Student: What is the target, and where does the binder sit on it?

Tutor: It is phosphinothricin acetyltransferase from an Anaerolineae bacterium. The binder, a nanobody, is modelled on a site that combines a partly charged helix, several strands and a loop rich in aromatic residues.

Student: Here is the target sequence: MTAAEQHSFSLQAQVRFRTAIREDLPKLEWGGEYLHFRRVFQRTYEEQIAGDRLMLVADFNGFPIGQIFIQLQSLDRMFWDFRKRGYFYSLRVMEPFRGLGLGTALLEEAESILQERNYHMVTIAAAKENARARRLYERCGYRVVSEDAGRWSYIDHEGVTRYVHEPCWILEKNLRPPR

And the starting nanobody: EVQLLESGGGLVQAGDSLRLSCAASGRTSRIVVMGWFRQAPGKEREFVAAIKWSDGSTYYADSVKGRFTISRDNAKNTVYLQMNSLKPEDTAIYYCAAARASDYQDSPIRSYKIYWGQGTQVTVSS

How do they meet?

Tutor: All structures and binding effects here are predicted by computation, and none has been measured. Numbering runs sequentially along each chain, without an antibody scheme. Binder V33, F37 and A97 gather around target F82, while binder Y59 rests on target W80. In CDR3, the third binding loop, D106 forms salt bridges with target R43 and R53, and K113 pairs with target D52. Each mutant is made from the best design so far, the incumbent, and compared with it.

Student: What does S111→H do in CDR3?

Tutor: It is predicted to leave binding about the same. Serine hydrogen-bonds to target Q71. Histidine keeps that bond and lies against target R53, Q71, Y87 and Y89, while binder A99 gains contact with target L75. The added contact brings no clear benefit, so the starting design stays.

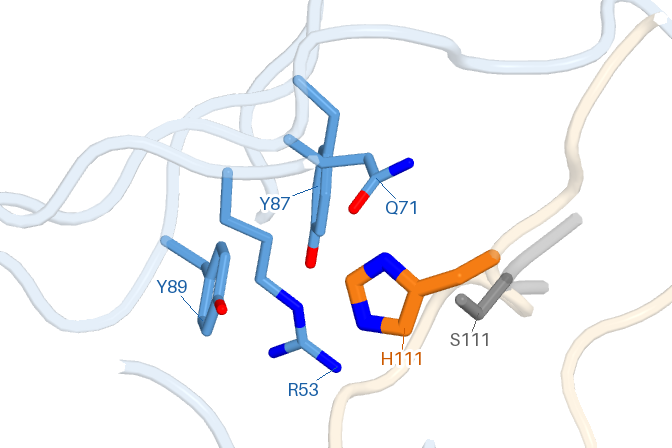
S111→H beside target R53, Q71, Y87 and Y89, with the old side chain gray, the new one orange and target residues blue. Throughout, dashed lines are the polar contacts of just the one model drawn; the text goes by what most predictions agree on, which may be fewer bonds.

Student: And S107→F, in the same loop?

Tutor: That edit is predicted to weaken binding. Serine sits against target Y87, whereas the phenylalanine mutant cannot be placed reliably. The ring may be too bulky here, but there are no trustworthy new contacts to confirm that.

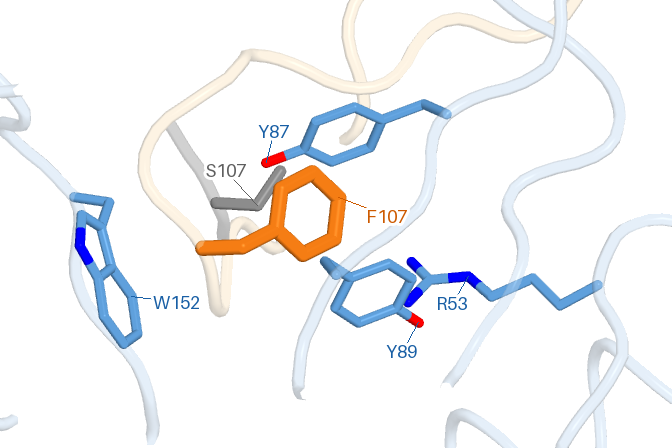
S107→F with target R53, Y87, Y89 and W152.

Student: What about Y104→F, also in CDR3?

Tutor: It is predicted to strengthen binding greatly, and this mutant becomes the incumbent. Tyrosine only grazes target R43 and S153, but phenylalanine settles against the target helix at R43, T44 and E47. Binder D106 also gains hydrogen bonds to target T44 and Y89, although binder I109 leaves target I170. A hydroxyl is costly to bury without a partner, so removing it plausibly lets the ring lie along the hydrocarbon parts of those helix side chains.

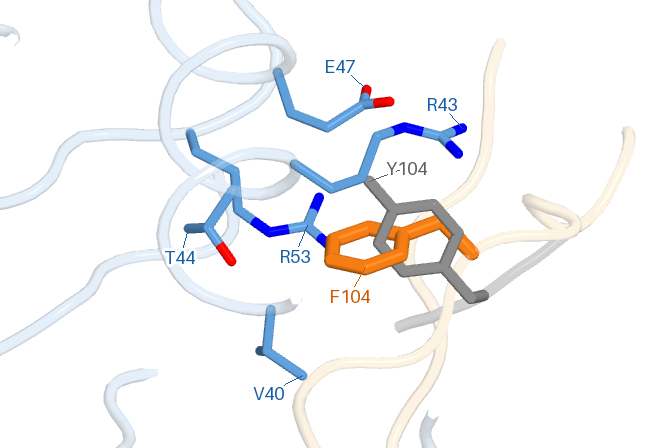
Y104→F with target V40, R43, T44, E47 and R53, the old binder overlaid on the new pose.

Student: How does the CDR3 charge reversal R110→E fare?

Tutor: Binding is predicted to weaken sharply. The backbone of R110 hydrogen-bonds to that of target L75, while glutamate merely brushes target R77. The binder shifts, gaining a bond from its I114 backbone to target Q73 but losing the contacts of its F47, A97 and F104 with target D81, F82 and T44, respectively. Since the original bond involves backbone, loop shape may matter as well as charge.

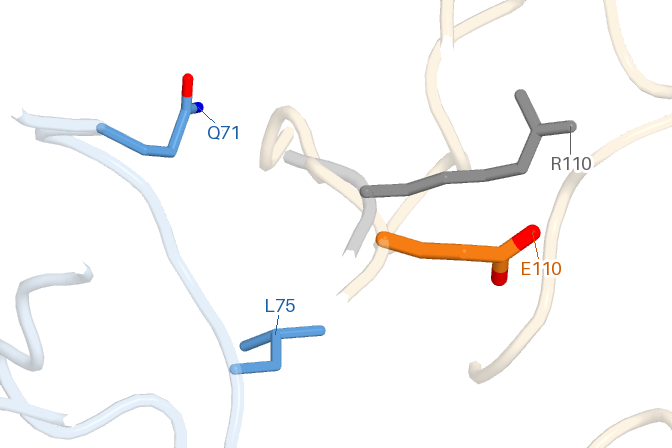
R110→E with target Q71 and L75.

Student: What happens with A98→T, near the start of CDR3?

Tutor: Predicted binding is essentially unchanged, and the incumbent stays. Alanine and threonine both make only glancing contact with target F82, so the added hydroxyl and methyl seem to have little to act on.

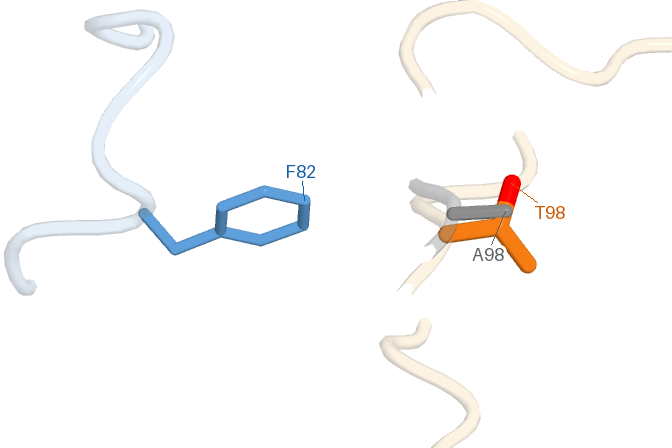
A98→T with target F82.

Student: And S111→L?

Tutor: This is predicted to weaken binding greatly. In the incumbent, serine hydrogen-bonds to target R53 and touches target Q71. Leucine lies against target Q71 and Y87, but its side chain cannot hydrogen-bond. The pose moves, and despite some new packing elsewhere, binder D106 loses its bonds to target T44 and Y89, as does the binder's I109 backbone to target Q71. Nonpolar contact appears a poor substitute for that network.

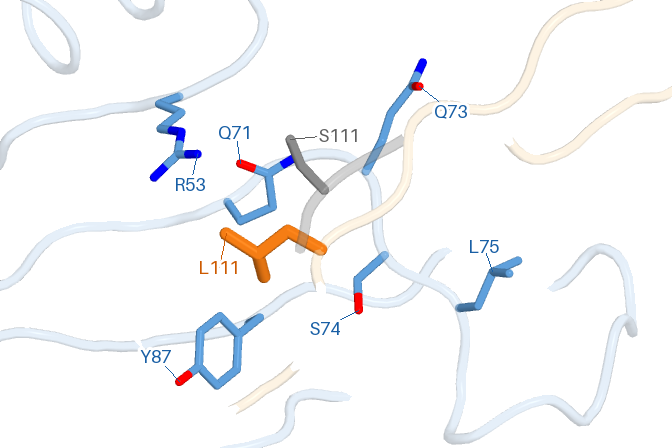
S111→L with target R53, Q71, Q73, S74, L75 and Y87.

Student: What does the neighbouring edit Y112→F do?

Tutor: It is predicted to weaken binding severely. Tyrosine pairs its backbone with that of target Q73 and lies along target Q73, S74, L75 and M78. With phenylalanine, no dependable pose emerges, so the contacts cannot explain why so small a chemical change costs so much.

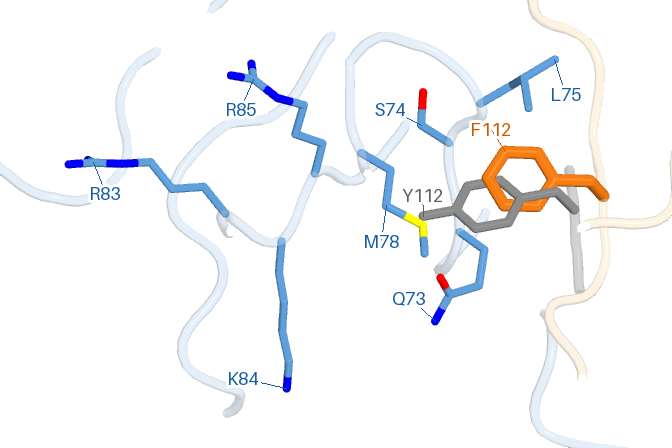
Y112→F with target residues including Q73, S74, L75 and M78.

Student: How about R110→H?

Tutor: The prediction is much weaker binding. The backbone bond to target L75 disappears, and histidine only skims target Q71 and S74. Binder Q105 gains a backbone bond to target S153, but binder F104 loses target T44 and E47, and binder D106 loses its bond to T44. Both replacements give up the L75 bond, suggesting that arginine helps hold the loop in place.

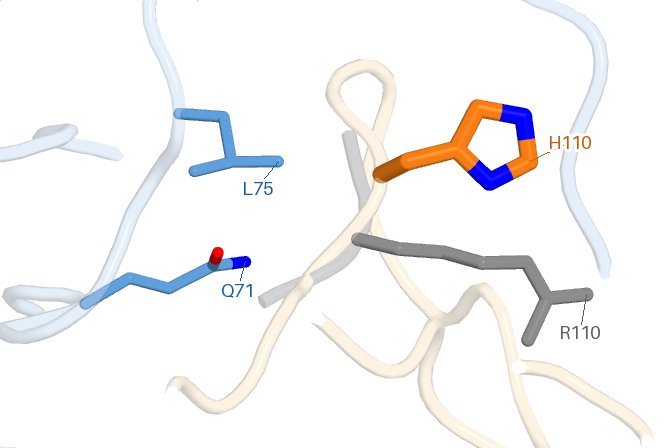
R110→H with target Q71 and L75.

Student: What comes of S111→Q?

Tutor: Glutamine is predicted to weaken binding by a wide margin. It touches target Q71 and Y87 without reproducing serine's bond to target R53. Binder I109 regains target I170, but binder F104 slips off target T44, and binder D106 loses its bonds to target T44 and Y89. Polarity alone is apparently not enough.

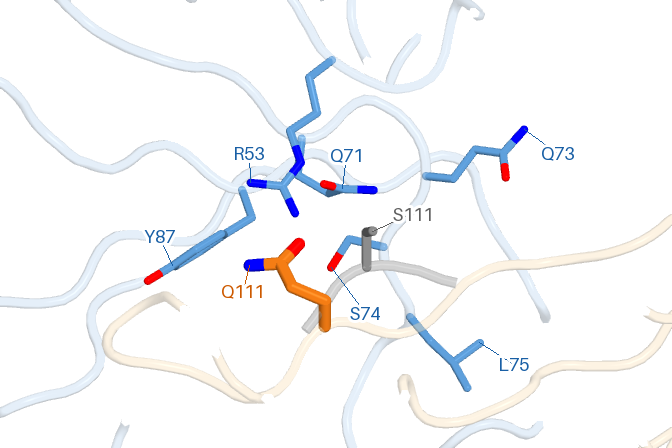
S111→Q with target R53, Q71, Q73, S74, L75 and Y87.

Student: And Y112→L?

Tutor: This edit is predicted to strengthen binding, so it joins F104 in a new incumbent. Leucine keeps the backbone bond to target Q73 and the contacts with Q73, S74 and L75, while exchanging target M78 for F79. Binder S102 gains a hydrogen bond to target E47, and binder F104 reaches target R53. Binder S111 switches its bond from R53 to the target Q73 backbone, and binder F47 leaves target D81. A branched aliphatic side chain may fit this target loop better than either ring, and the tyrosine hydroxyl is evidently dispensable with leucine's shape.

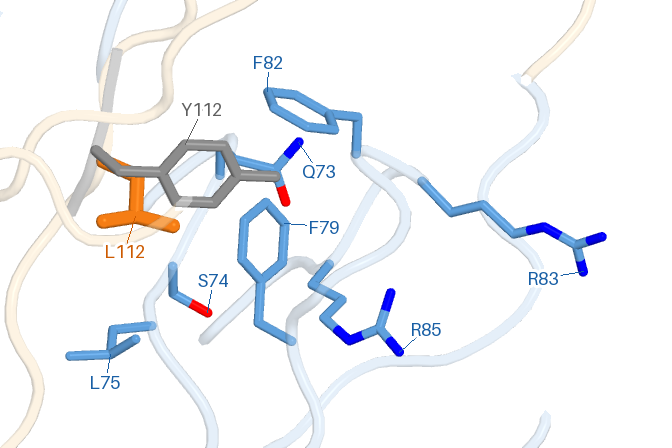
Y112→L with target residues including Q73, S74, L75 and F79.

Student: What does I109→T do in CDR3?

Tutor: It makes no real difference to predicted binding and is not carried forward. Both residues bond to target Q71 through their backbone. Threonine trades contact with target Y87 for a hydrogen bond to target S74, while binder S111 loses its bond to target Q73. The gain and losses may roughly cancel.

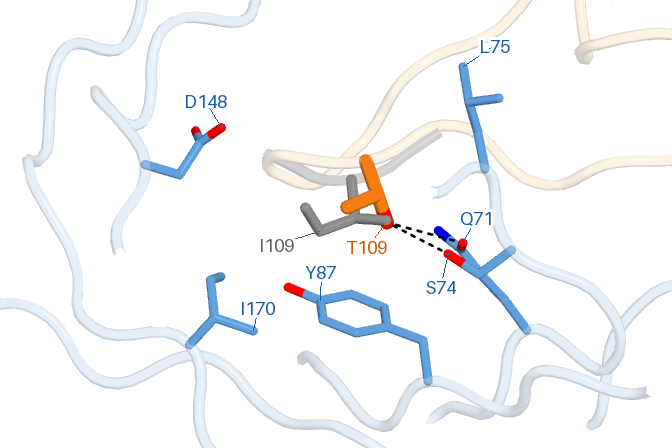
I109→T with target residues including Q71, S74 and Y87.

Student: What about S111→F?

Tutor: Binding is predicted to weaken greatly. Phenylalanine presses against target R53 and Q71 but lacks serine's hydrogen bonds to target Q71 and Q73. Binder A99, S102 and F104 also lose their links to target F79, E47 and T44, respectively. Size alone seems an incomplete explanation, since histidine is tolerated in the starting design. Histidine keeps a hydrogen bond to the target, however, which leucine, glutamine and phenylalanine do not.

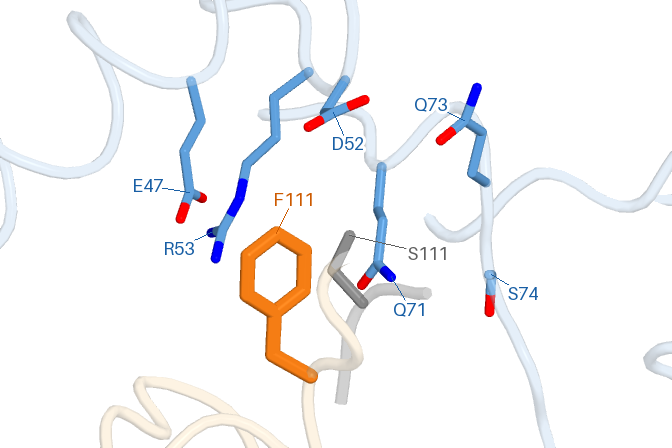
S111→F with target E47, D52, R53, Q71, Q73 and S74.

Student: Over in CDR2, how does Y59→N fare?

Tutor: It is predicted to weaken binding. Tyrosine rests on target W80, which the smaller, polar asparagine hardly reaches. Binder F47 recovers contact with target D81, but that apparently cannot replace a broad ring against tryptophan.

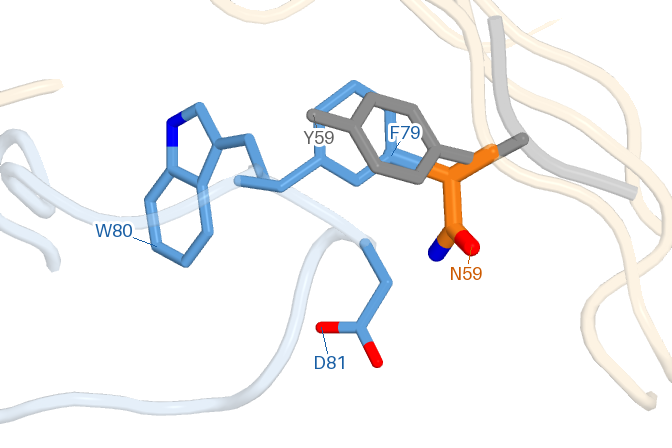
Y59→N with target F79, W80 and D81.

Student: Back in CDR3, what of S102→R?

Tutor: This mutant is predicted to bind far more weakly. Serine hydrogen-bonds to target E47, and although arginine could in principle pair with glutamate, the model finds no convincing arrangement. Crowding or repulsion from target R53 is possible, but both are conjecture.

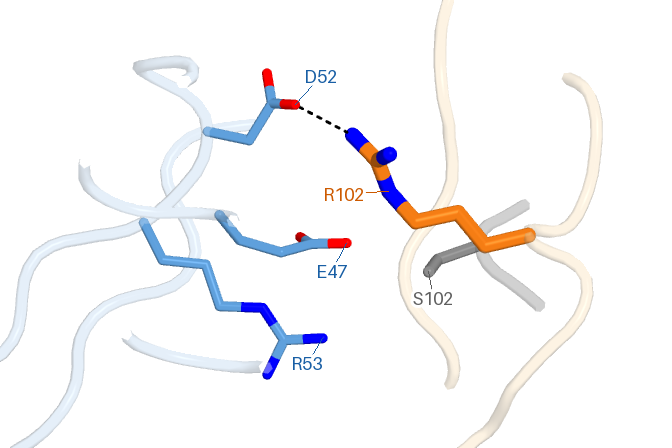
S102→R with target E47, D52 and R53.

Student: And A99→V, earlier in that loop?

Tutor: Valine is predicted to weaken binding sharply. Alanine nestles against target F79 and F82, whereas valine holds no consistent contact with the target. Binder W116 picks up F82, but binder L112 loses F79, and binder R110 and S111 lose their bonds to the target backbone at L75 and Q73. The space probably suits a methyl group, with branching disturbing the neighbours.

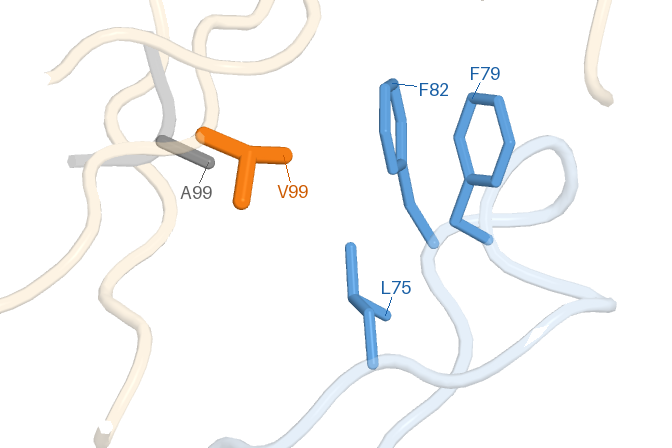
A99→V with target L75, F79 and F82.

Student: What does I109→A do?

Tutor: Predicted binding stays about level, and the incumbent is kept. Alanine preserves both the backbone bond to target Q71 and the contact with target Y87, though binder A99 loses target F82 and binder S111 loses its bond to target Q73. Together with threonine, this suggests that the backbone matters more here than side-chain bulk.

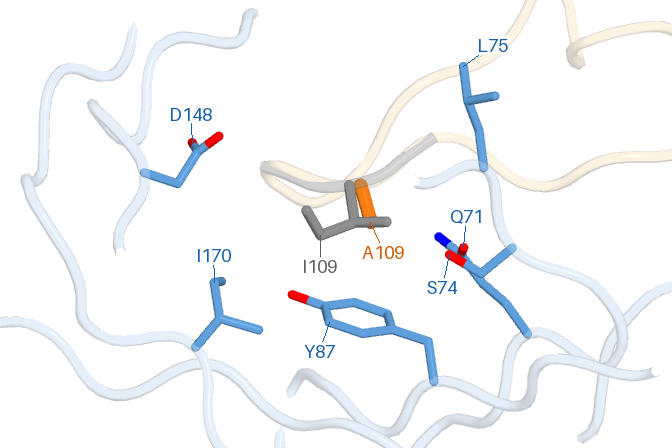
I109→A with target residues including Q71, S74 and Y87.

Student: Which design is best overall?

Tutor: The one carrying Y104→F and Y112→L. It is predicted to bind far more strongly than the starting design, with moderate confidence in its modelled interface. Its sequence is: EVQLLESGGGLVQAGDSLRLSCAASGRTSRIVVMGWFRQAPGKEREFVAAIKWSDGSTYYADSVKGRFTISRDNAKNTVYLQMNSLKPEDTAIYYCAAARASDFQDSPIRSLKIYWGQGTQVTVSS

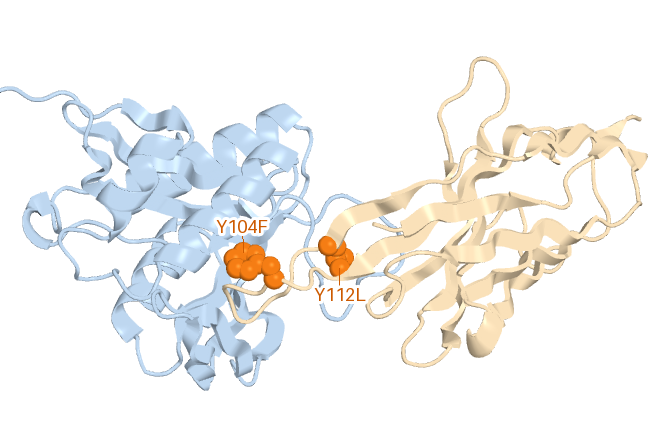
The whole final complex, with the target pale blue, the binder pale orange and the side chains that differ from the start as orange spheres.

Student: So what does this target want from a binder?

Tutor: At the target helix, the predictions favor a ring without a hydroxyl at binder position 104, flanked by short polar side chains. Binder S102 bonds to target E47, and binder D106, itself never edited, engages target T44, R53 and Y89.

At the target's aromatic loop, they favor closely fitted nonpolar surfaces: binder L112 against target L75 and F79, the small binder A99 against target F79 and F82, and the ring of binder Y59 on target W80. Between these patches, they favor keeping binder R110 and S111, which join L112 in hydrogen-bonding along target Q71, Q73 and L75. Binder positions 98 and 109 tolerate the replacements tried.

On the binder, the predictions argue against added bulk at 99, 102 and 107, phenylalanine at 112, asparagine at 59, and replacements at 110 or 111 that give up their hydrogen bonds, even when new contacts appear in exchange.